# Shaping a nanobody against an Aquimarina MepB family protein

The target, a MepB family protein from Aquimarina: MCILTISDPTVLWLKEQVYDSCGFELTAYQEEEESSAYCAARFKLNGKTTIFRKAKITPKKTGQFVTVWKRNEKGVTVPFQETDQIDLVVIFVASGHQKGTFIFPGRILIEKKIISSAHIEGKRGIRVYPPWDAPKSKQAIQTQKWQCLYFVSLDSLLTTEIEQLKKKYK

The starting nanobody: QVQLQESGGGLVQAGGSLRLSCAVSGITFDPELMYWYRQAPGKQRELVAIIAFDGPPNYADSAKGRFTISRDNTKNTVYLQMDNLKPEDTAVYYCNADDDNHDYWGQGTQVTVSS

This is the structural model for those sequences.
């Protein structure tokens, strides 16, 4: 049997074209049914617990939408929790010929109130704004600014993009 | 100004049905996520159902098979069809929406299921 079976084409592409080139080991791959419309998966990348999603373009709004939830023991969708000890949330975005990933450390998403902490419930879905989008509202512009600190383009897979990925996954 | 207004609550006998509606008013409103929550007396608010703009609905285990969430995008309205109602479904039901990273809540509608 194969050592690693990746059923999602986007995660497979990332492994073969990006992670392998960076020398990153992808293990413990699992699909997550509760967000399957967003290619939900979980895996370890160099031992880091990684939540994966592929965002969707919505026709009427700038940016892309993605769900970031799990199921609790009662079968109810809830935001991820600080106690889930998520190291990274990777969100793949694409539009036409442009593509890339947001690589969010779990600590940043706790700070931004997306992952729940003891006193603040997180979110079940968020909108992300890759650098090629031009949001209009003050809130969306500010959101894009902080999100893009964690963005890496994957359009060309040049040596510089590979080095940026290595830094963001450290 | 976005406002959510629930309707369709009331008193119903066990085994009966109700259909809740949540109408959204505002110039432009296209929520990514719409929810029904409920809160029974003395209990914490709990999720009942969620529907994304383009995905299949998700249900709490207590609602599966009995409740159906749906949305009418032309009216910006979400519905909760509740069938085979039980006394433990008695609660205030709240509509909630996520739109462009903003969170909006309705005032709630009372559902009372008599035994």
């Amino acid at each position: 049997m194969c050592i690693l079976t990746i059923s999602d084409p986007t995660v497979l592409w990332l492994k073969e074209q990006v992670y392998d080139s960076c020398g990153f080991e992808l293990t413990a791959y699992q699909e997550e049914e509760e967000s399957s419309a967003y290619c939900a998966a979980r895996f370890k990348l160099n031992g880091k617990t990684t939540i994966f999603r592929k965002a969707k373009i919505t026709p009427k709004k700038t940016g892309q939408f993605v769900t970031v939830w799990k199921r609790n023991e009662k079968g109810v969708t809830v935001p991820f929790q600080e106690t889930d000890q998520i190291d990274l949330v990777v969100i793949f975005v694409a539009s036409g010929h442009q593509k890339g990933t947001f690589i969010f450390p779990g600590r940043i998403l706790i700070e931004k109130k997306i992952i729940s902490s003891a006193h603040i419930e997180g979110k079940r879905g968020i909108r992300v704004y890759p650098p090629w989008d031009a949001p209009k509202s003050k809130q969306a512009i500010q959101t894009q600014k902080w999100q893009c600190l964690y963005f890496v383009s994957l359009d060309s897979l040049l040596t510089t993009e590979i080095e940026q990925l290595k830094k963001k996954y450290k | 100004q976005v406002q959510l207004q629930e309707s369709g609550g009331g008193l119903v006998q066990a085994g009966g049905s109700l259909r809740l509606s949540c109408a959204v008013s505002g110039i432009t409103f296209d929520p990514e996520l719409m929810y029904w929550y409920r809160q029974a007396p003395g209990k914490q608010r709990e999720l009942v159902a969620i529907i994304a703009f383009d995905g299949p609905p998700n249900y709490a285990d207590s609602a599966k098979g009995r409740f159906t969430i749906s949305r009418d995008n032309t009216k910006n309205t979400v519905y909760l069809q509740m069938d085979n109602l039980k006394p433990e479904d008695t609660a205030v039901y709240y509509c909630n929406a996520d739109d462009d990273n903003h969170d909006y809540w309705g005032q709630g509608t009372q559902v009372t299921v008599s035994s």

The site on the target is rich in positive charge, from Lys56, Lys61, Arg71, Lys123, Arg124 and Arg127. It also offers the aromatic rings of Tyr38, Phe65 and Trp69. The nanobody meets it with all three binding loops (CDR1, CDR2 and CDR3) and part of its framework. Numbering is sequential along each chain and follows no antibody scheme.

Every effect described here rests on a model's assessment of a predicted interface, so structures and outcomes alike are computed rather than measured. Each design builds on the current lead, initially the starting nanobody.

## 1. p.Ala52Glu

Binder Ala52, in CDR2, has no steady contact with the target, so what does a longer, acidic side chain do there?

It is predicted to strengthen binding, and this design becomes the current lead. Glu52 hydrogen-bonds to target Tyr38 and rests against target Trp69, which binder Leu33 no longer touches. The extra reach probably supplies a polar contact that alanine cannot make.

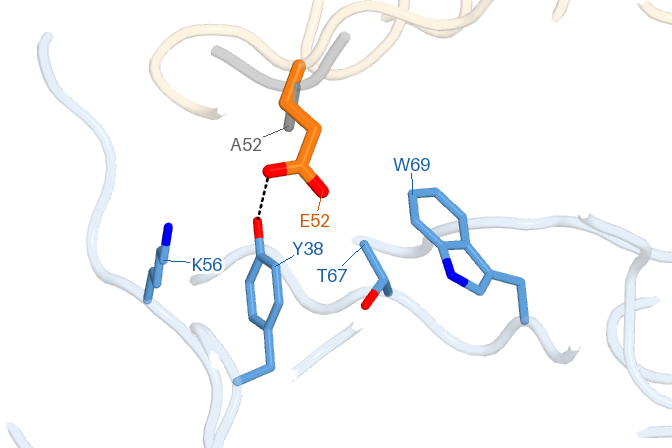
The p.Ala52Glu substitution, old side chain gray and new orange, with target Tyr38, Lys56, Thr67 and Trp69 in blue. Dashes in these pictures mark polar contacts in a single prediction; the description keeps to bonds found in a majority of the models.

## 2. p.Glu32Asp/p.Asn58Asp

In CDR1, Glu32 forms salt bridges with target Lys61 and Arg127 and touches Phe65; in CDR2, Asn58 hydrogen-bonds to target Arg71. What if both become aspartate?

Binding is predicted to strengthen, and both substitutions carry forward. Asp32 keeps those partners, Asp58 pairs with target Arg71 and touches Thr77, and binder Asp103 gains a salt bridge to target Lys123. Better charge matching is a likely reason, though neither substitution is tested alone.

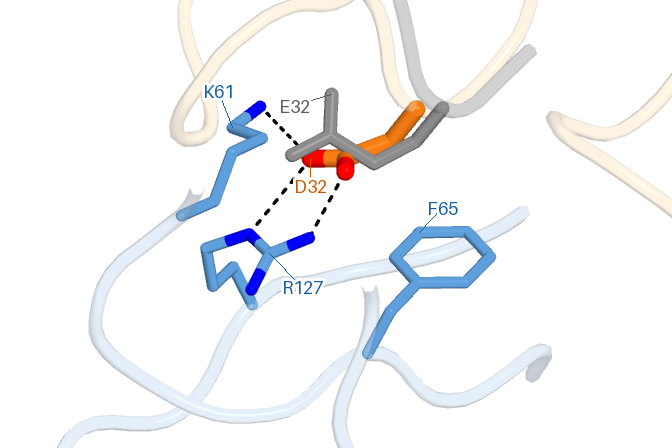
The p.Glu32Asp substitution beside target Lys61, Phe65 and Arg127.

## 3. p.Ile50Leu/p.Asn101Lys

CDR2's Ile50 lies against target Trp69 and Arg124, while CDR3's Asn101 touches target Ile126 and hydrogen-bonds to the Arg127 backbone. How do leucine and lysine fare in their places?

The pair is predicted to weaken binding greatly, and the current lead stays. No reliable pose emerges, so contacts cannot explain the loss. Lysine may be repelled by the basic surface, or leucine's different branching may fit poorly.

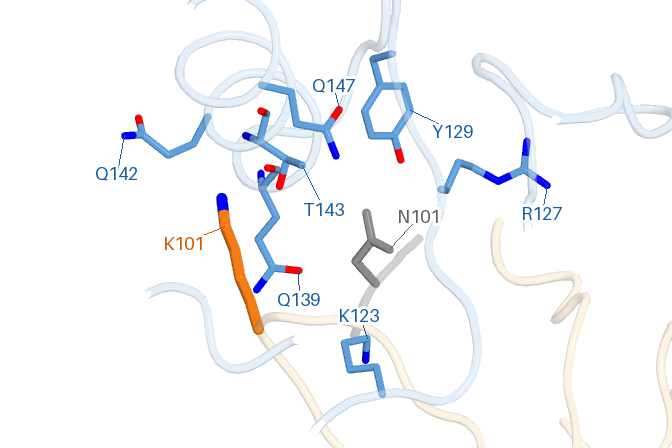
The p.Asn101Lys substitution laid onto the earlier pose, with target residues including Lys123, Arg127 and Gln139.

## 4. p.Phe53Tyr/p.Asp98Asn

Phe53 in CDR2 rests on target Pro59, and Asp98 in CDR3 pairs with target Lys123. What comes of adding a hydroxyl to one and neutralizing the other?

Together they are predicted to strengthen binding, making this the current lead. Tyr53 still rests on target Pro59, Asn98 only grazes target Lys123, and binder Tyr35 leaves target Arg124. These contacts do not explain the gain.

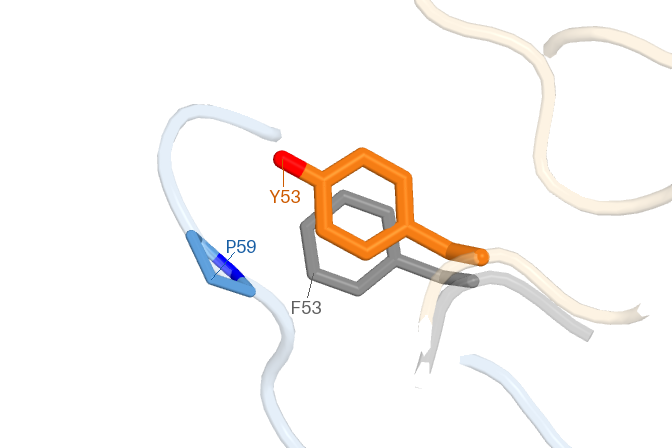
The p.Phe53Tyr substitution beside target Pro59.

## 5. p.Asp103Leu

Does the salt bridge from CDR3's Asp103 to target Lys123 matter when leucine takes that position?

Predicted binding is about the same, so the current lead keeps aspartate. Leu103 finds no steady partner, but new contacts, including a salt bridge from binder Glu52 to target Lys56, may compensate.

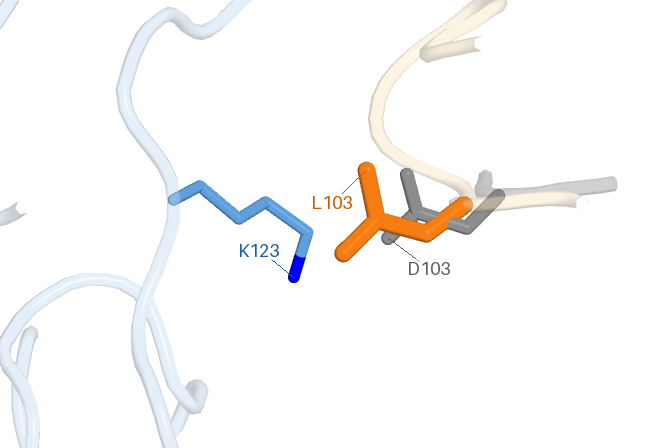
The p.Asp103Leu substitution beside target Lys123.

## 6. p.Tyr53Ile/p.Asn101Asp

Binder Tyr53 touches target Pro59, and binder Asn101 forms hydrogen bonds with target Lys123 and Arg127. What do isoleucine and aspartate do instead?

They are predicted to weaken binding and are dropped. Ile53 shifts to target Thr58 and Lys61, while Asp101 merely brushes target Gln139. Binder Asp54 loses its salt bridge to target Lys56, as do binder Asp99 and Asp100 to target Lys61, suggesting that both loops are disturbed.

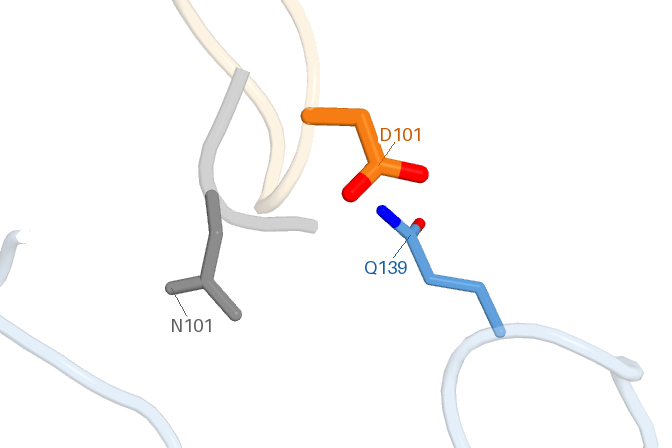
The p.Asn101Asp substitution near target Gln139, with the old binder laid onto the new pose.

## 7. p.Pro56Ser/p.Asn101Asp

Suppose the same Asn101 substitution comes with serine at CDR2's Pro56, which has no steady target contact. What then?

Predicted binding hardly changes, and the current lead stands. Ser56 also lacks a partner, while Asp101 hydrogen-bonds to target Gln139. That bond may offset the loss of asparagine's contacts and of CDR3's salt bridges to target Lys61.

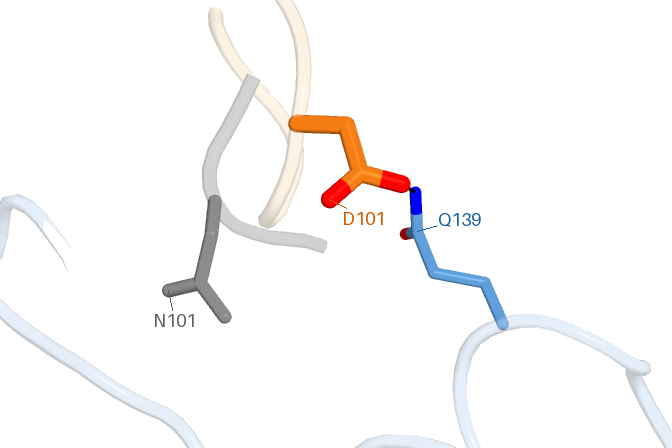
Target Gln139 and p.Asn101Asp, with the old binder superimposed on the new pose.

## 8. p.Ile50Tyr

Binder Ile50 nestles against target Trp69 and Arg124. How does an aromatic ring fare there?

Tyrosine is predicted to weaken binding, so isoleucine stays. Tyr50 hydrogen-bonds to target Trp69 and touches Thr77 and Arg124. A polar bond seems a poor exchange for compact, nonpolar packing against the tryptophan.

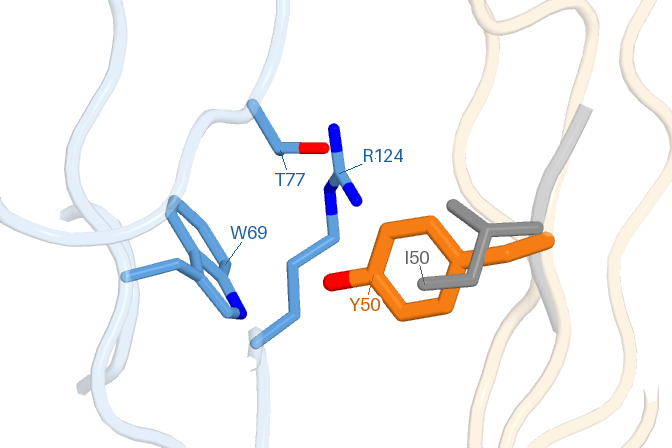
The p.Ile50Tyr substitution among target Trp69, Thr77 and Arg124.

## 9. p.Tyr53Ile/p.Asp100Thr

Binder Tyr53 sits on target Pro59, while CDR3's Asp100 pairs with target Lys61 and Arg127 and hydrogen-bonds to Tyr129 and Gln139. What follows when both take branched, uncharged side chains?

Binding is predicted to weaken, and neither is kept. Ile53 touches target Thr58. Thr100 meets target Ile126 and the Arg127 backbone, where binder Asn101 loses its hydrogen bond. Both designs carrying Ile53 fall behind, hinting that the ring matters.

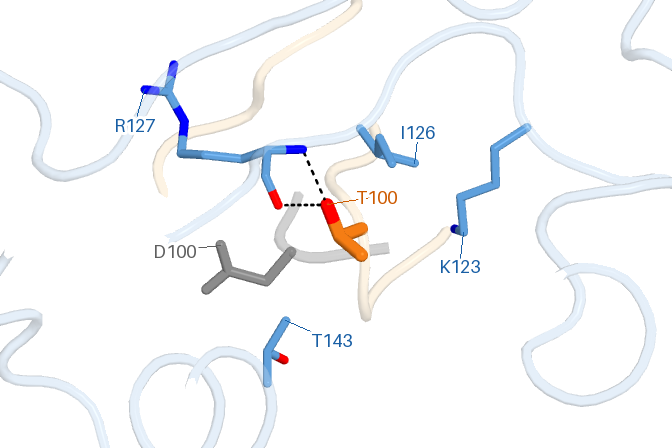
The p.Asp100Thr substitution with target Lys123, Ile126, Arg127 and Thr143, the old binder laid onto the new pose.

## 10. p.Ile50Glu/p.Glu52Phe

Binder Ile50 contacts target Trp69 and Arg124, and binder Glu52 hydrogen-bonds to target Tyr38. What if the nonpolar and acidic positions trade character?

This design is predicted to weaken binding sharply and is discarded. Glu50 hydrogen-bonds to target Thr77, and Phe52 lies against target Phe65, Thr67 and Trp69. Placing charge in a packing position, losing the bond to target Tyr38, or both could be responsible.

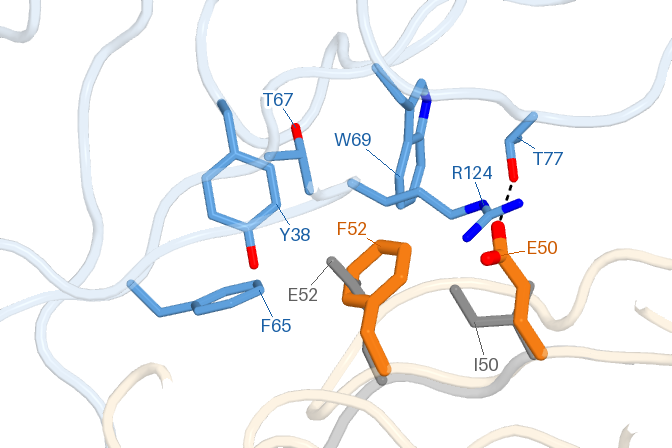
The p.Ile50Glu/p.Glu52Phe pair with target Tyr38, Phe65, Thr67, Trp69, Thr77 and Arg124.

## 11. p.Phe29Asp/p.Asn101Asp

CDR1's Phe29 has no steady target contact, whereas binder Asn101 engages target Lys123, Ile126 and Arg127. How does this basic site respond to two more acids?

They are predicted to weaken binding, leaving the current lead in place. Asp29 only skims target Lys61, and Asp101 scarcely reaches target Lys123 and Gln139. Negative charge without a firm partner apparently does not repay the lost contacts.

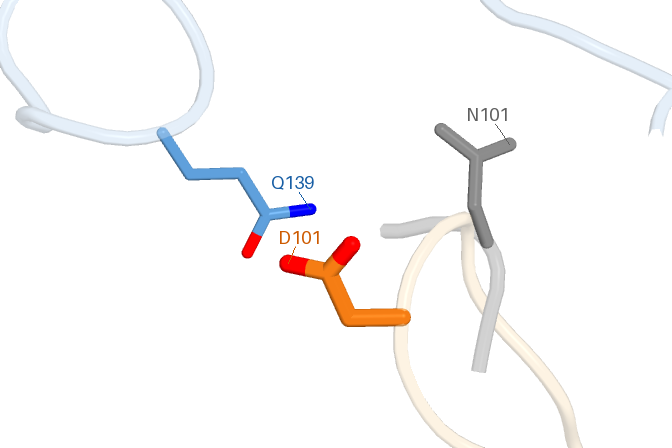
The p.Asn101Asp substitution and target Gln139, with the old binder overlaid on the new pose.

## 12. p.Asp100Thr

What does threonine do on its own in place of binder Asp100, the partner of target Lys61 and Arg127?

Predicted binding is essentially unchanged, and aspartate is retained. Thr100 touches target Ile126 and hydrogen-bonds to the Arg127 backbone, plausibly making up for the salt bridges. This points toward Ile53 as the liability in design 9.

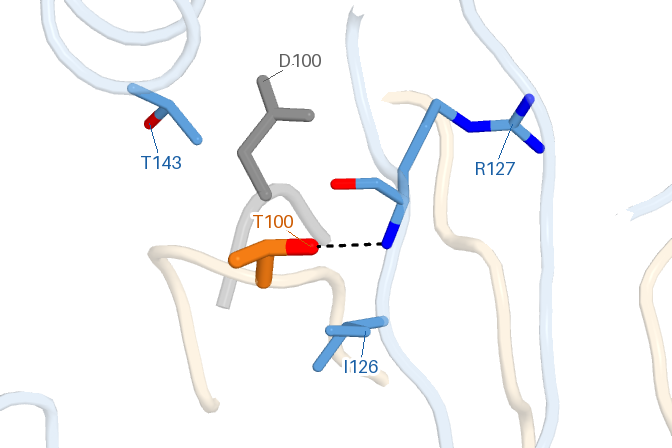
The p.Asp100Thr substitution with target Ile126, Arg127 and Thr143, the old binder laid onto the new pose.

## 13. p.Asn101Asp/p.Asp103Asn

Binder Asn101 bonds to the backbone of target Arg127, and binder Asp103 pairs with target Lys123. What happens if the charge moves from position 103 to 101?

The swap is predicted to weaken binding and is set aside. Asp101 makes only glancing contact with target Gln139, Asn103 has no steady partner, and CDR3 loses its salt bridges to target Lys61. The loop probably gives up too many attachments at once.

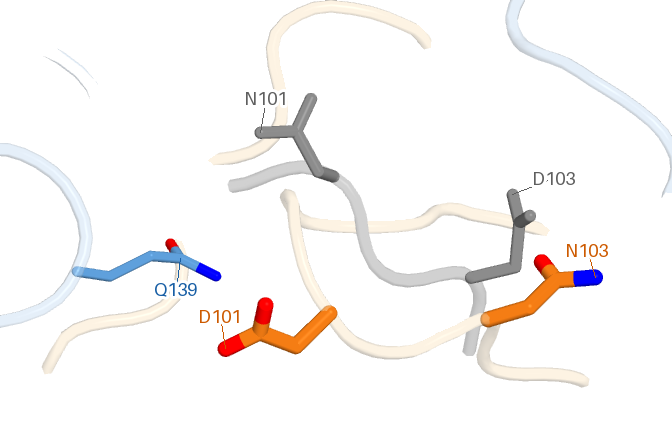
The p.Asn101Asp/p.Asp103Asn pair with target Gln139, the old binder laid onto the new pose.

## 14. p.Asp32Arg

Binder Asp32 pairs with target Lys61 and Arg127 and touches Phe65. What does reversing its charge do?

Arginine is predicted to weaken binding, so aspartate remains. Arg32 lies against target Thr58 and Phe65, but the salt bridges are gone. A long, positive side chain likely suits this basic patch poorly.

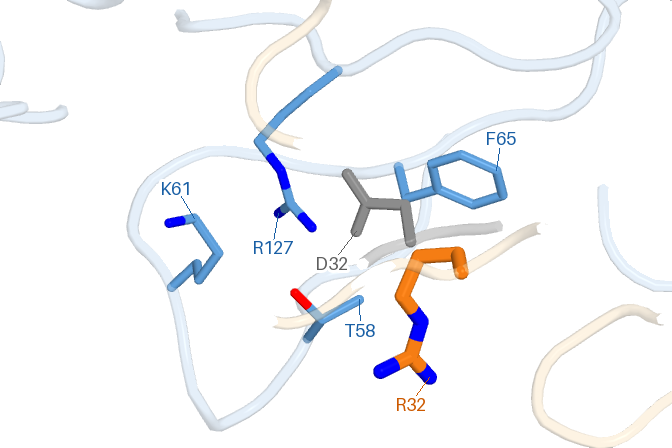
The p.Asp32Arg substitution among target Thr58, Lys61, Phe65 and Arg127.

## 15. p.Phe29Asp/p.Asp100Thr

Binder Phe29 lacks a steady partner, while binder Asp100 pairs with target Lys61 and Arg127. What if CDR1 gains an acid as CDR3 loses one?

Predicted binding stays level, and the current lead holds. Asp29 forms a salt bridge with target Lys61, and Thr100 again meets target Ile126 and Arg127. Gains and losses, including that of binder Asp54's bridge to target Lys56, appear to cancel.

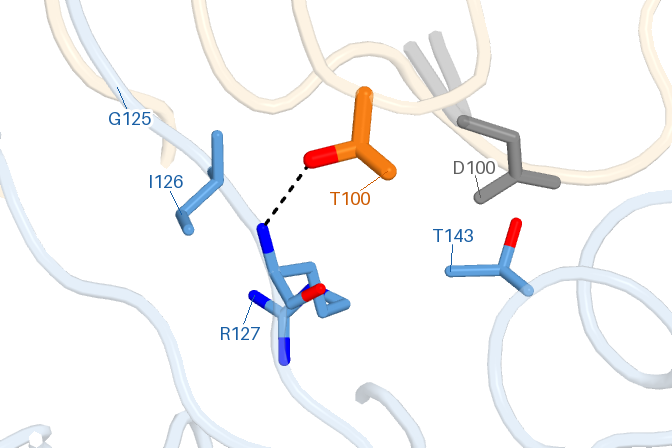
The p.Asp100Thr substitution with target Gly125, Ile126, Arg127 and Thr143, the old binder laid onto the new pose.

## What this target wants from a binder

Design 4 is the best overall. It carries p.Glu32Asp/p.Ala52Glu/p.Phe53Tyr/p.Asn58Asp/p.Asp98Asn, has a confidently modelled interface, and is predicted to bind far more strongly than the starting nanobody.

Its sequence: QVQLQESGGGLVQAGGSLRLSCAVSGITFDPDLMYWYRQAPGKQRELVAIIEYDGPPDYADSAKGRFTISRDNTKNTVYLQMDNLKPEDTAVYYCNANDDNHDYWGQGTQVTVSS

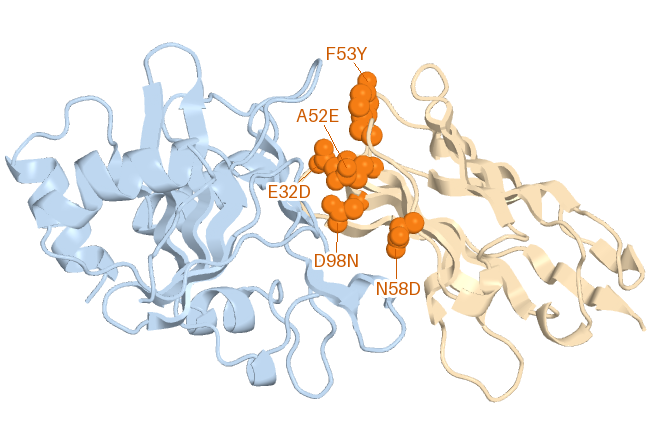
The final complex, target pale blue and binder pale orange, with side chains that differ from the start as orange spheres.

The predictions favor acids that reach a definite partner: binder Asp32 with target Lys61 and Arg127, binder Asp58 with target Arg71, and binder Glu52 with target Tyr38. They also favor compact, nonpolar Ile50 against target Trp69 and Arg124, and probably an aromatic ring at binder position 53, near target Pro59.

In CDR3, neutral Asn101 along the target backbone is the safest choice, although its replacements come only in pairs and one such pair is tolerated. Binder positions 100 and 103 are more forgiving, accepting threonine and leucine respectively.

The predictions argue against arginine at binder position 32 and tyrosine at 50 and, less certainly, against charge at 50 or 101. Even on this basic surface, they reward well-placed negative charge over simply adding more.